One aspartate stands out at this site, a negative charge followed directly in the chain by two greasy leucines. It belongs to our target, a bacterial NADPH-dependent FMN reductase, which we approach with an 80-residue minibinder.

Here is the target: MKKTLIILGSSRSQGHTFEAVKLIKNKLQNPSFIDLANYKITDFDYLQQNKDDDFKQIIEHILQHETIILATPVYWYTMSAAMKRFVDRLTDLLPATEDQDTPLRNKNLAVISSYGVHPEGKDGFETIFINTAKYLSMNYLACYFYYSGNNPSISEKNINLADEFLTRLNKN

And here is the starting binder: GLKLKYKPGMTLPQKLMLVRQSYRAVYFALARRLIAAEKEFEETGSEAAAREIVELKRQMKQVTAEEDAELAKQRELAAQ

Computed backbone of the complex, before any changes:
């Protein structure tokens, strides 16, 4: 059984990305959930003065799970500021020497995202996470793109894409 | 503590990143062992697992303190 953690990073804890999270979460077996809005994560700091924030605690949550789902809207062709702040801090986990492993090695990475009227806003979005997974020696699985148009939670398109996403998660 | 090798010409940010990454590797290796020990204790009540949990938590606190001290040391040396 794959223990799954969903990490939400959005400017709105109850927006369309969270709607997409609920749709997927209801189809998973007891996933864990955290919202980055409830954690103190400071920006990456060249002087490494971040000792009092919550980054280590989030990584400890990640270590308890096999599959990590990052949930973020598409903002300006990329992830939200909240998610980017967390992702920038992953620099702390990179190997200091060639013979060190990263702590996230062999974990699965997947993405839940919401997007609006301009479908080209998705161009290059998934590649960001594919490359991030590769650099951390994680297995990239899939991205669920949830369209935030009229009645999105009951949209046949959004429901079918959710089923495809779940199939990709369950193969691994 | 860790015996880090600082190459000639490293900037302060490069030294501090080496410290951060090196100590975090040790910290999270201990965290993985702690997760395993906690699971064993939950499932079996093993006294050995309970002792290992206490020792791993102590080591993680020590590693954190050593990291903080090394970061402070390198910042102080660079300010001279």
């Amino acid at each position: 059984m794959k223990k799954t953690l969903i990490i939400l990073g959005s400017s709105r804890s109850q927006g369309h990305t969270f709607e997409a999270v609920k749709l997927i979460k209801n189809k998973l077996q007891n996933p864990s959930f955290i919202d980055l809005a409830n954690y103190k994560i400071t920006d990456f700091d060249y002087l490494q003065q971040n000792k009092d924030d919550d980054f280590k605690q989030i990584i400890e949550h990640i270590l308890q799970h096999e599959t990590i789902i990052l949930a973020t809207p598409v903002y300006w062709y990329t992830m939200s500021a909240a998610m980017k702040r967390f992702v920038d801090r992953l620099t702390d986990l990179l190997p200091a020497t060639e013979d060190q492993d990263t702590p996230l090695r062999n974990k699965n990475l997947a993405v839940i995202s919401s997007y609006g009227v301009h479908p080209e806003g998705k161009d290059g979005f998934e590649t960001i996470f594919i490359n991030t997974a590769k650099y951390l020696s994680m297995n990239y699985l899939a991205c669920y793109f949830y369209y935030s148009g009229n009645n999105p939670s009951i949209s046949e398109k959004n429901i079918n894409l959710a089923d495809e996403f779940l199939t990709r998660l369950n193969k691994n | 503590g860790l015996k880090l090798k600082y190459k000639p010409g490293m900037t302060l940010p490069q030294k501090l990143m080496l410290v951060r990454q090196s100590y975090r590797a040790v910290y999270f290796a201990l965290a993985r062992r702690l997760i395993a020990a906690e699971k064993e204790f939950e499932e079996t009540g093993s006294e050995a697992a309970a002792r290992e949990i206490v020792e791993l938590k102590r080591q993680m606190k020590q590693v954190t303190a050593e990291e903080d001290a090394e970061l402070a040391k390198q910042r102080e040396l660079a300010a001279q």

All structures and binding effects are computed, not measured, so they may be mistaken.

That aspartate is Asp92, and it starts in a salt bridge with the binder's Arg24. The binder's first helix runs from the target's loop around Gln48, past Asp92, to a hydrophobic patch around Leu63. Its second helix adds a few contacts. Each step mutates the baseline, our best design so far; mutated residues are always the binder's.

## Step 1: Positions 16 and 32

We change Leu16 to Arg and Arg32 to Val, both in the first helix, and the prediction is a large loss. Leu16 lies against the target's Leu47 and Gln48, whereas arginine hydrogen-bonds to their backbone. Valine still touches the target's Leu63, but the binder's Met17 loses contact with the target's Thr91. New hydrogen bonds need not pay for disturbed packing, though we cannot tell which mutation is responsible.

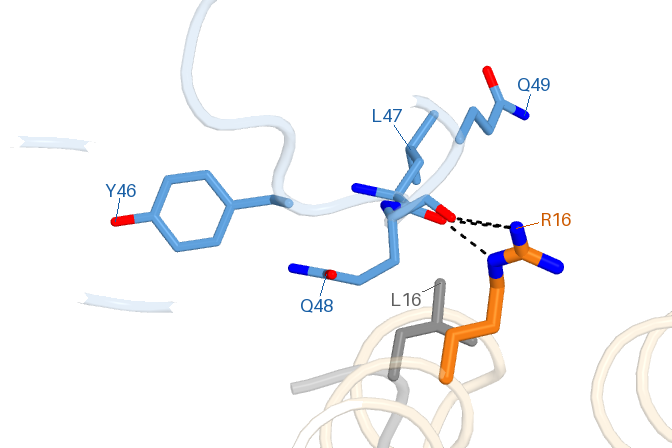
Leu16 to Arg beside Leu47 and Gln48, with the old side chain gray, the new one orange and target residues blue. These views use one predicted model apiece and draw its polar contacts as dashes; some don't hold up in repeat predictions, and the text doesn't count them.

## Step 2: Position 21

Gln21 to Lys, midway along the first helix, is expected to hurt. Both side chains lie against the target's Leu94 and Ala96, but only glutamine hydrogen-bonds to the backbone of its Thr91. That missing bond is the likely cost.

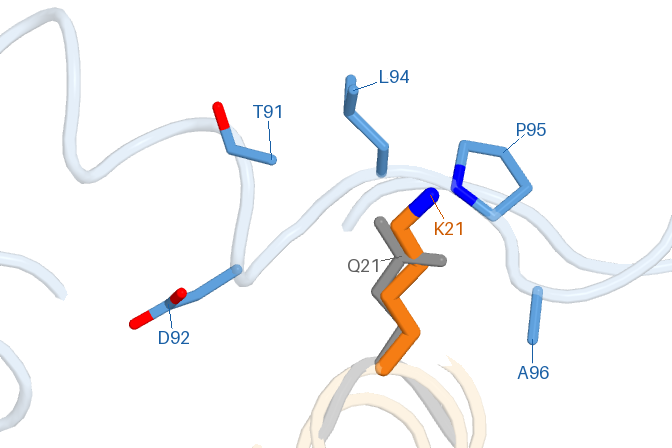
Gln21 to Lys, with the target's Thr91, Leu94 and Ala96.

## Step 3: Position 20

Next door, Arg20 to Lys brings a large predicted loss. Arginine hydrogen-bonds to both the side chain and backbone of the target's Gln48. Lysine keeps just the side-chain bond and sits near the target's positive Arg89. Its smaller head group probably cannot replace arginine's broad, flat one.

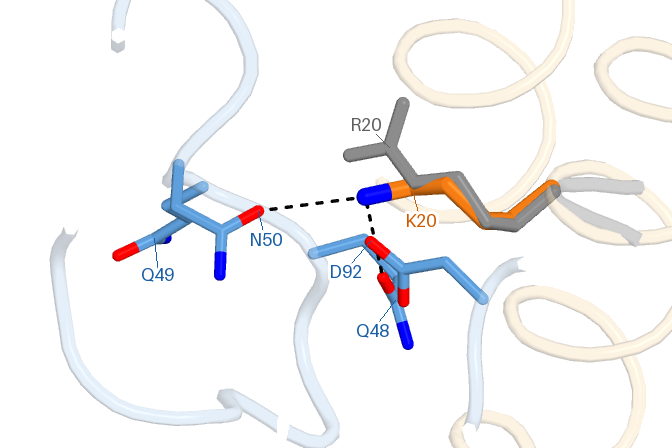
Arg20 to Lys near the target's Gln48 and Asp92.

## Step 4: Position 31

Ala31 to Tyr, late in the first helix, is expected to help. Alanine only grazes the target's Leu63. Tyrosine rests against Glu60, Leu63 and Gln64 on that target helix and hydrogen-bonds to Gln64, so it seems to fill unused space while finding a polar partner. Tyr31 joins the baseline.

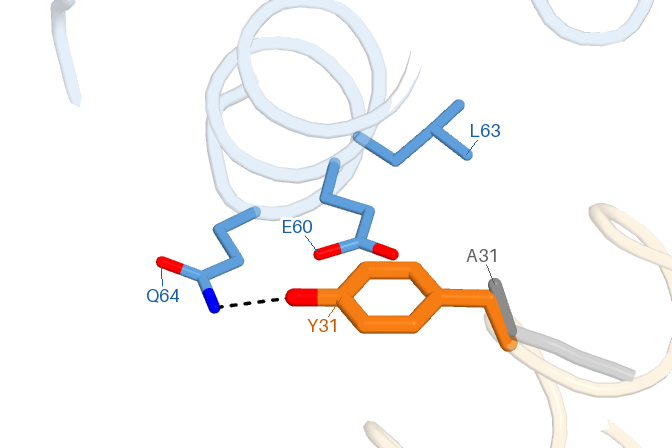
Ala31 to Tyr beside the target's Glu60, Leu63 and Gln64.

## Step 5: Position 13

With Pro13 to Ala, early in the first helix, predicted binding is about unchanged. Either residue touches the target's Tyr46, suggesting that this contact does not need proline's ring. We keep proline.

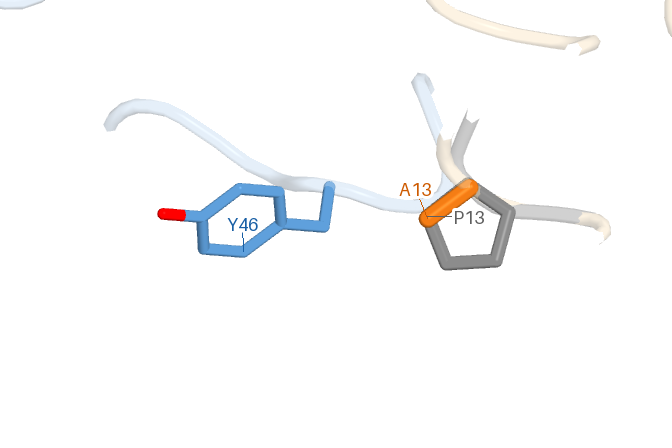
Pro13 to Ala next to the target's Tyr46.

## Step 6: Positions 21 and 32

Combining Gln21 to Met with Arg32 to Glu is expected to hurt badly. The binder can no longer be placed reliably, so we have no new contacts to read. Methionine cannot donate glutamine's bond to the target's Thr91, and glutamate reverses a charge near the target's Leu63 and Pro103. Either could matter.

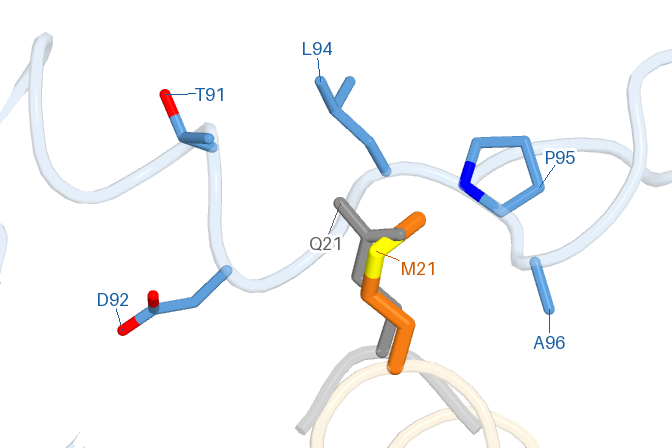
Gln21 to Met, with the target's Thr91, Leu94 and Ala96.

## Step 7: Positions 16 and 22

Leu16 to Ser and Ser22 to Asn, in the first helix, give a predicted loss. On the target, Ser16 still meets Leu47 and Gln48, and position 22 still just brushes Ala96. Elsewhere, the binder's Arg24 loses its salt bridge to Asp92, and its Arg75 loses a bond to Leu47's backbone. The pair may subtly shift how the binder sits.

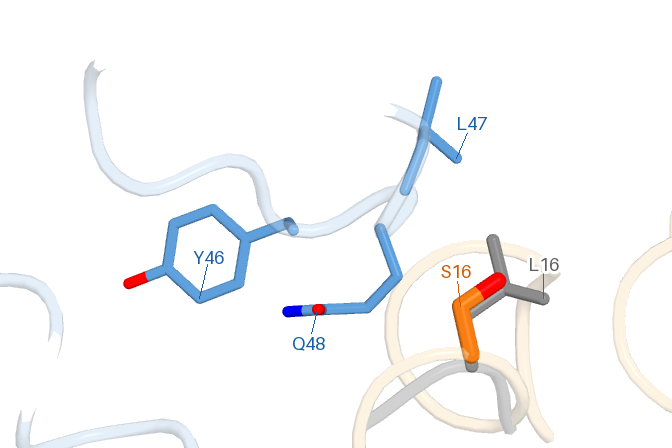
Leu16 to Ser beside the target's Tyr46, Leu47 and Gln48.

## Step 8: Positions 28 and 32

For Phe28 to Lys with Arg32 to Val, the predicted loss is large, and the binder's placement becomes uncertain. In the baseline, Phe28 nestles among the target's Lys56, Ile59, Leu63, Leu93 and Pro103, while Arg32 skims the edge. Burying a charge in that mostly greasy pocket is a plausible cause, though valine may contribute.

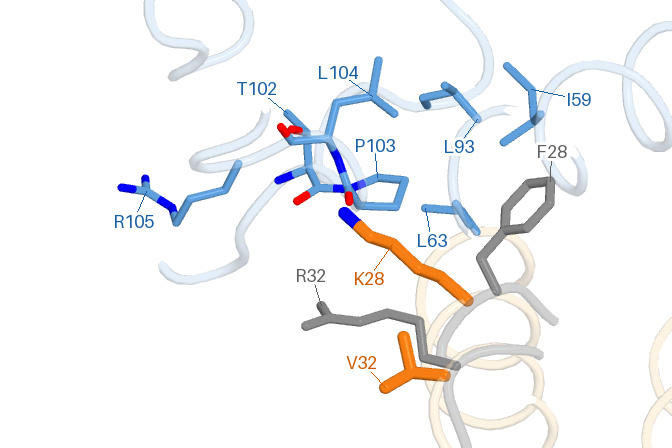
Phe28 to Lys and Arg32 to Val, laid onto the earlier pose near the target's Ile59, Leu63, Leu93 and Pro103.

## Step 9: Positions 20 and 28

Arg20 to Trp together with Phe28 to Gln is expected to hurt greatly. No dependable arrangement emerges. Tryptophan puts uncharged bulk where arginine bonded to the target's Gln48, and glutamine offers the hydrophobic pocket a polar group. Both look like mismatches, but we cannot separate them.

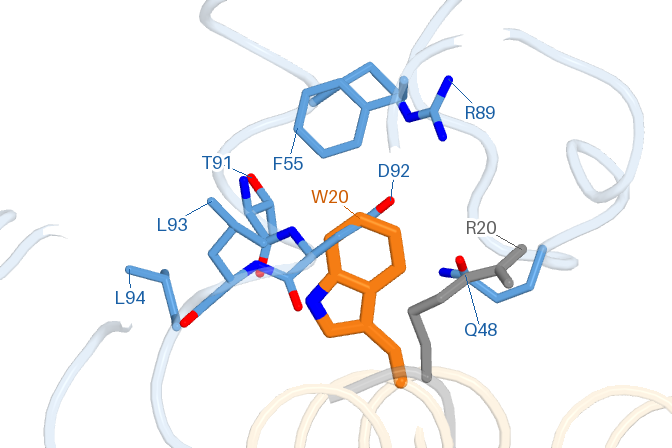
Arg20 to Trp, laid onto the earlier pose near the target's Gln48, Arg89 and Asp92.

## Step 10: Position 12

Leu12 to Phe, near the start of the first helix, makes little predicted difference. The ring makes fuller contact with the target's Leu47, but the binder's Leu71 parts from the target's Gln48. These changes may offset each other, and leucine stays.

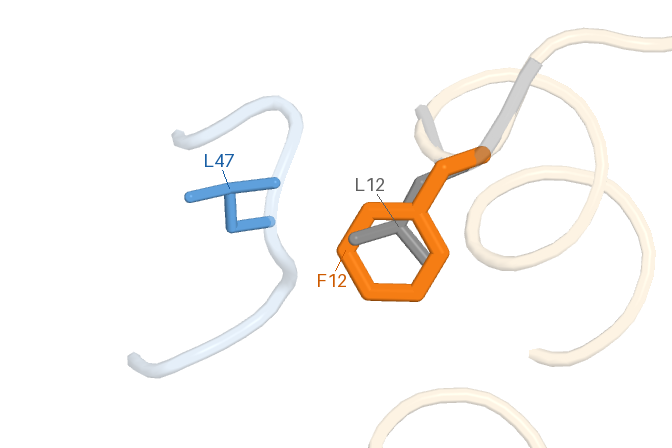
Leu12 to Phe beside the target's Leu47.

## Step 11: Positions 21 and 22

A large predicted loss follows Gln21 to Val with Ser22 to Ile. The resulting complex is too uncertain to read. Valine cannot supply the bond to the target's Thr91, and adjacent beta-branched residues might also destabilize the binder's helix.

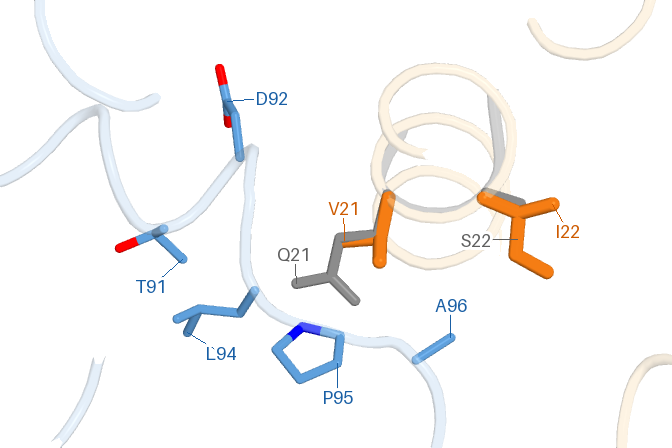
Gln21 to Val and Ser22 to Ile near the target's Thr91, Leu94 and Ala96.

## Step 12: Position 21

Gln21 to Ser is expected to hurt. Serine touches the target's Ala96 and bonds to the backbone of Leu94 instead of Thr91, while the binder's Arg24 loses its bridge to Asp92. It is probably too short to do glutamine's job.

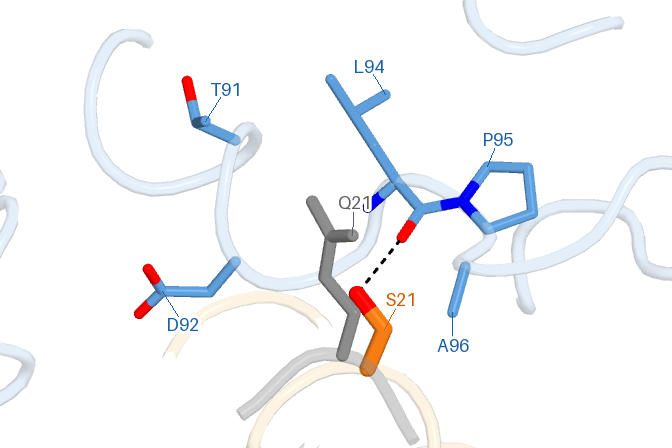
Gln21 to Ser, with the target's Thr91, Leu94 and Ala96.

## Step 13: Position 21

Changing Gln21 to Leu gives a large predicted loss. Leucine lies against the target's Asp92, Leu94 and Ala96, and the binder's Arg20 even gains a salt bridge to Asp92. But the Thr91 bond is gone, which suggests that packing alone is insufficient here.

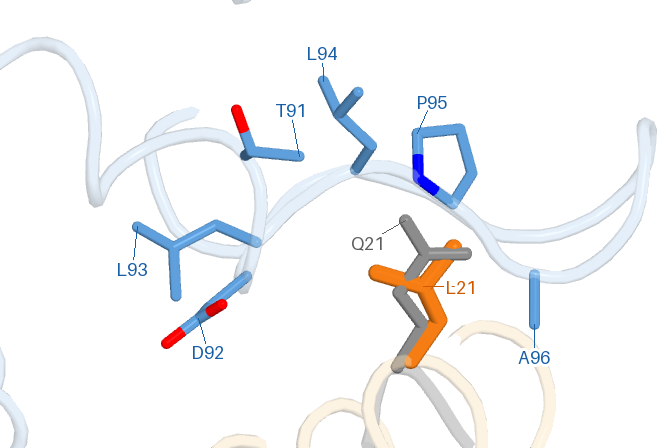
Gln21 to Leu among the target's Thr91, Asp92, Leu94 and Ala96.

## Step 14: Positions 21 and 64

Gln21 to Arg, with Thr64 to Asp in the second helix, produces a predicted gain. Arginine preserves the Thr91 backbone bond and the contacts with Leu94 and Ala96, and also touches the target's Asp92. Aspartate turns threonine's hydrogen bond with the target's Lys56 into a salt bridge. The binder's Arg20, meanwhile, trades its Gln48 bonds for a bridge to Asp92, so those bonds are evidently not indispensable. Both mutations suit their surroundings, and the credit belongs to the pair, which enters the baseline.

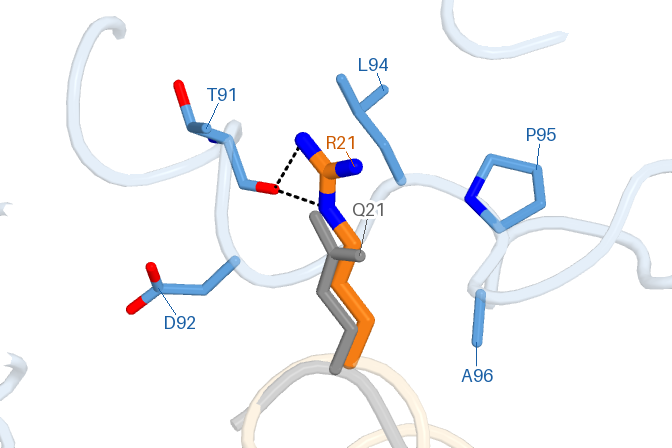
Gln21 to Arg, with the target's Thr91, Asp92, Leu94 and Ala96.

## Step 15: Positions 67 and 71

In the second helix, Glu67 to Arg and Leu71 to Met are expected to hurt severely. Glu67 hardly reaches the target's Lys51; arginine pairs with the target's Asp52 but approaches its positive Lys56. Methionine keeps leucine's contact with Gln48 and loses Lys51, and the binder's Asp68 loses its bridge to that lysine. Added positive charge may be unwelcome between the target's lysines.

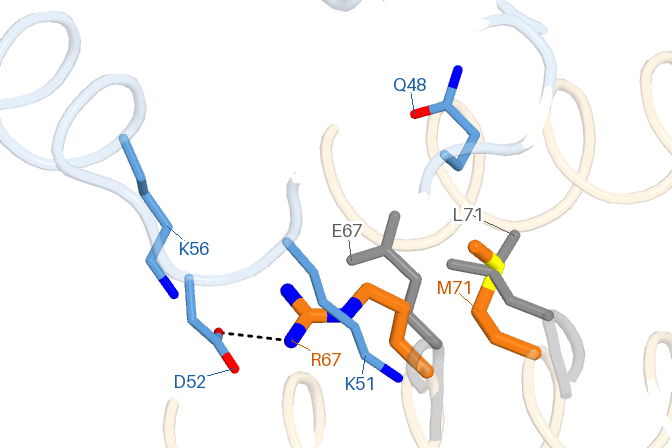
Glu67 to Arg and Leu71 to Met near the target's Gln48, Lys51, Asp52 and Lys56.

## Step 16: Positions 13 and 31

We pair Pro13 to Ala with Tyr31 to Phe, for a large predicted loss. Alanine still touches the target's Tyr46. Phenylalanine covers the same target helix as tyrosine but cannot hydrogen-bond to Gln64. Since Pro13 to Ala was neutral on an earlier baseline, the missing hydroxyl is the likelier cause.

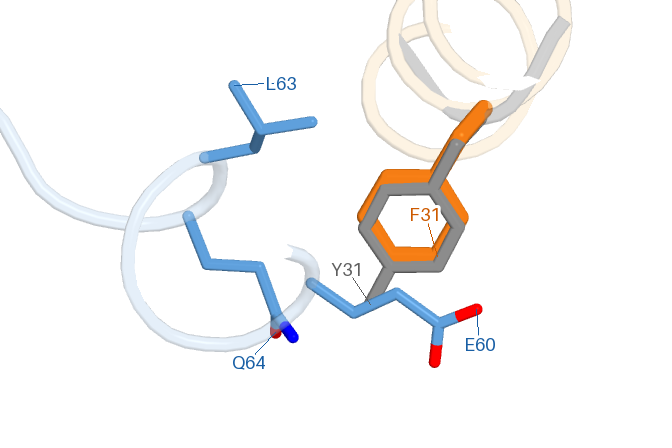
Tyr31 to Phe beside the target's Glu60, Leu63 and Gln64.

## Step 17: Positions 64 and 71

The prediction for Asp64 to Val with Leu71 to Ile is a loss. Valine gives up the salt bridge to the target's Lys56, and isoleucine merely grazes Gln48, where leucine met both Gln48 and Lys51. The binder's Asp68 also loses its bridge to Lys51. The second helix seems to hold on less well.

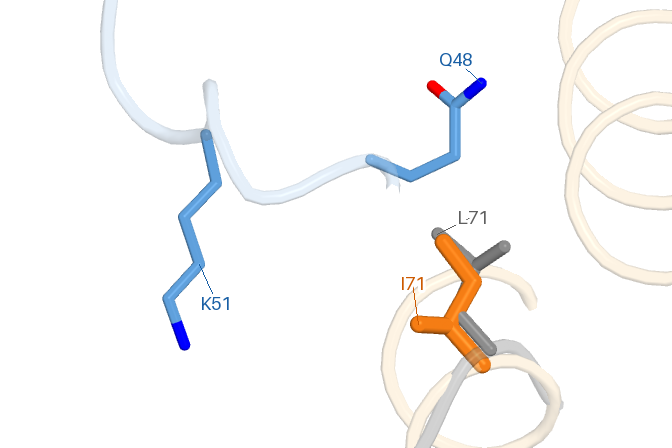
Leu71 to Ile near the target's Gln48 and Lys51.

## Step 18: Positions 17 and 75

Met17 to Tyr in the first helix and Arg75 to Met in the second are expected to hurt. Tyrosine keeps methionine's contacts with the target's Phe44 and Thr91 and bonds to Thr91's backbone, but the binder's Arg21 loses its own bond there, perhaps through competition. Met75 only brushes the target's Gln49, giving up arginine's bonds to the backbone of Leu47 and Gln48. Either loss could explain the result.

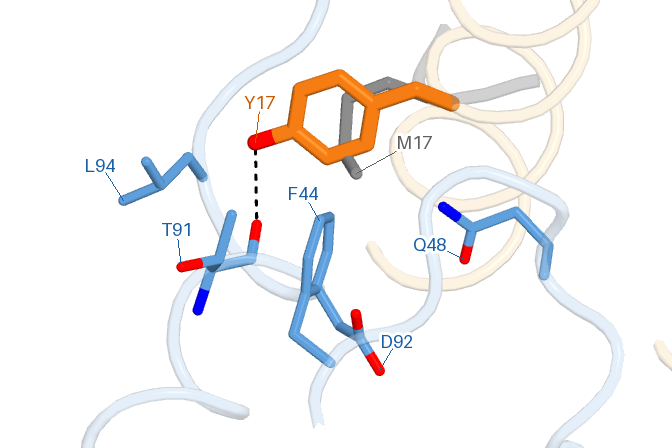
Met17 to Tyr, with the target's Phe44, Thr91 and Asp92.

So our best design is the one from step 14, carrying Ala31 to Tyr, Gln21 to Arg and Thr64 to Asp. It shows a large predicted gain over the start, with a confidently modelled interface.

Here is its sequence: GLKLKYKPGMTLPQKLMLVRRSYRAVYFALYRRLIAAEKEFEETGSEAAAREIVELKRQMKQVDAEEDAELAKQRELAAQ

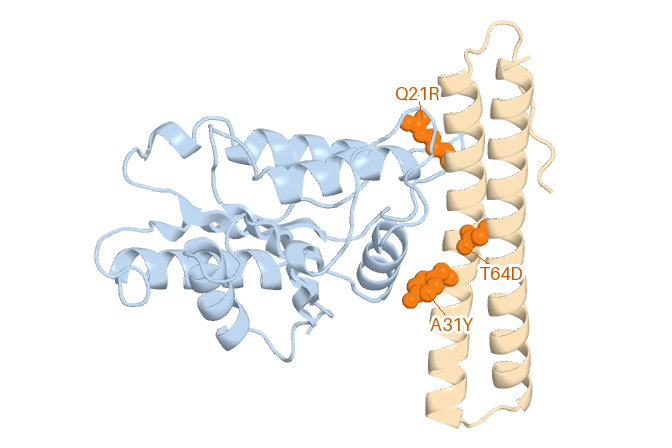
The whole final complex, with the target pale blue, the binder pale orange and side chains that differ from the start as orange spheres.

What does this target want? On the binder's first helix, the predictions favor arginine at 20, near the target's Asp92, and a long hydrogen-bond donor at 21, glutamine or arginine, that reaches the backbone of Thr91. They favor phenylalanine at 28 for the hydrophobic pocket and tyrosine at 31, with its hydroxyl on the target's Gln64. On the second helix, they favor aspartates at 64 and 68 facing the target's Lys56 and Lys51, leucine at 71, and arginine at 75 for the loop backbone. Much of this evidence comes from paired mutations, and Asp68 itself is never varied.

Positions 12 and 13 look tolerant of the modest swaps we see here. The predictions argue against lysine at 20 and against lysine, serine or a greasy residue at 21. More tentatively, they argue against polar replacements at 16 or 28 and a positive charge at 67.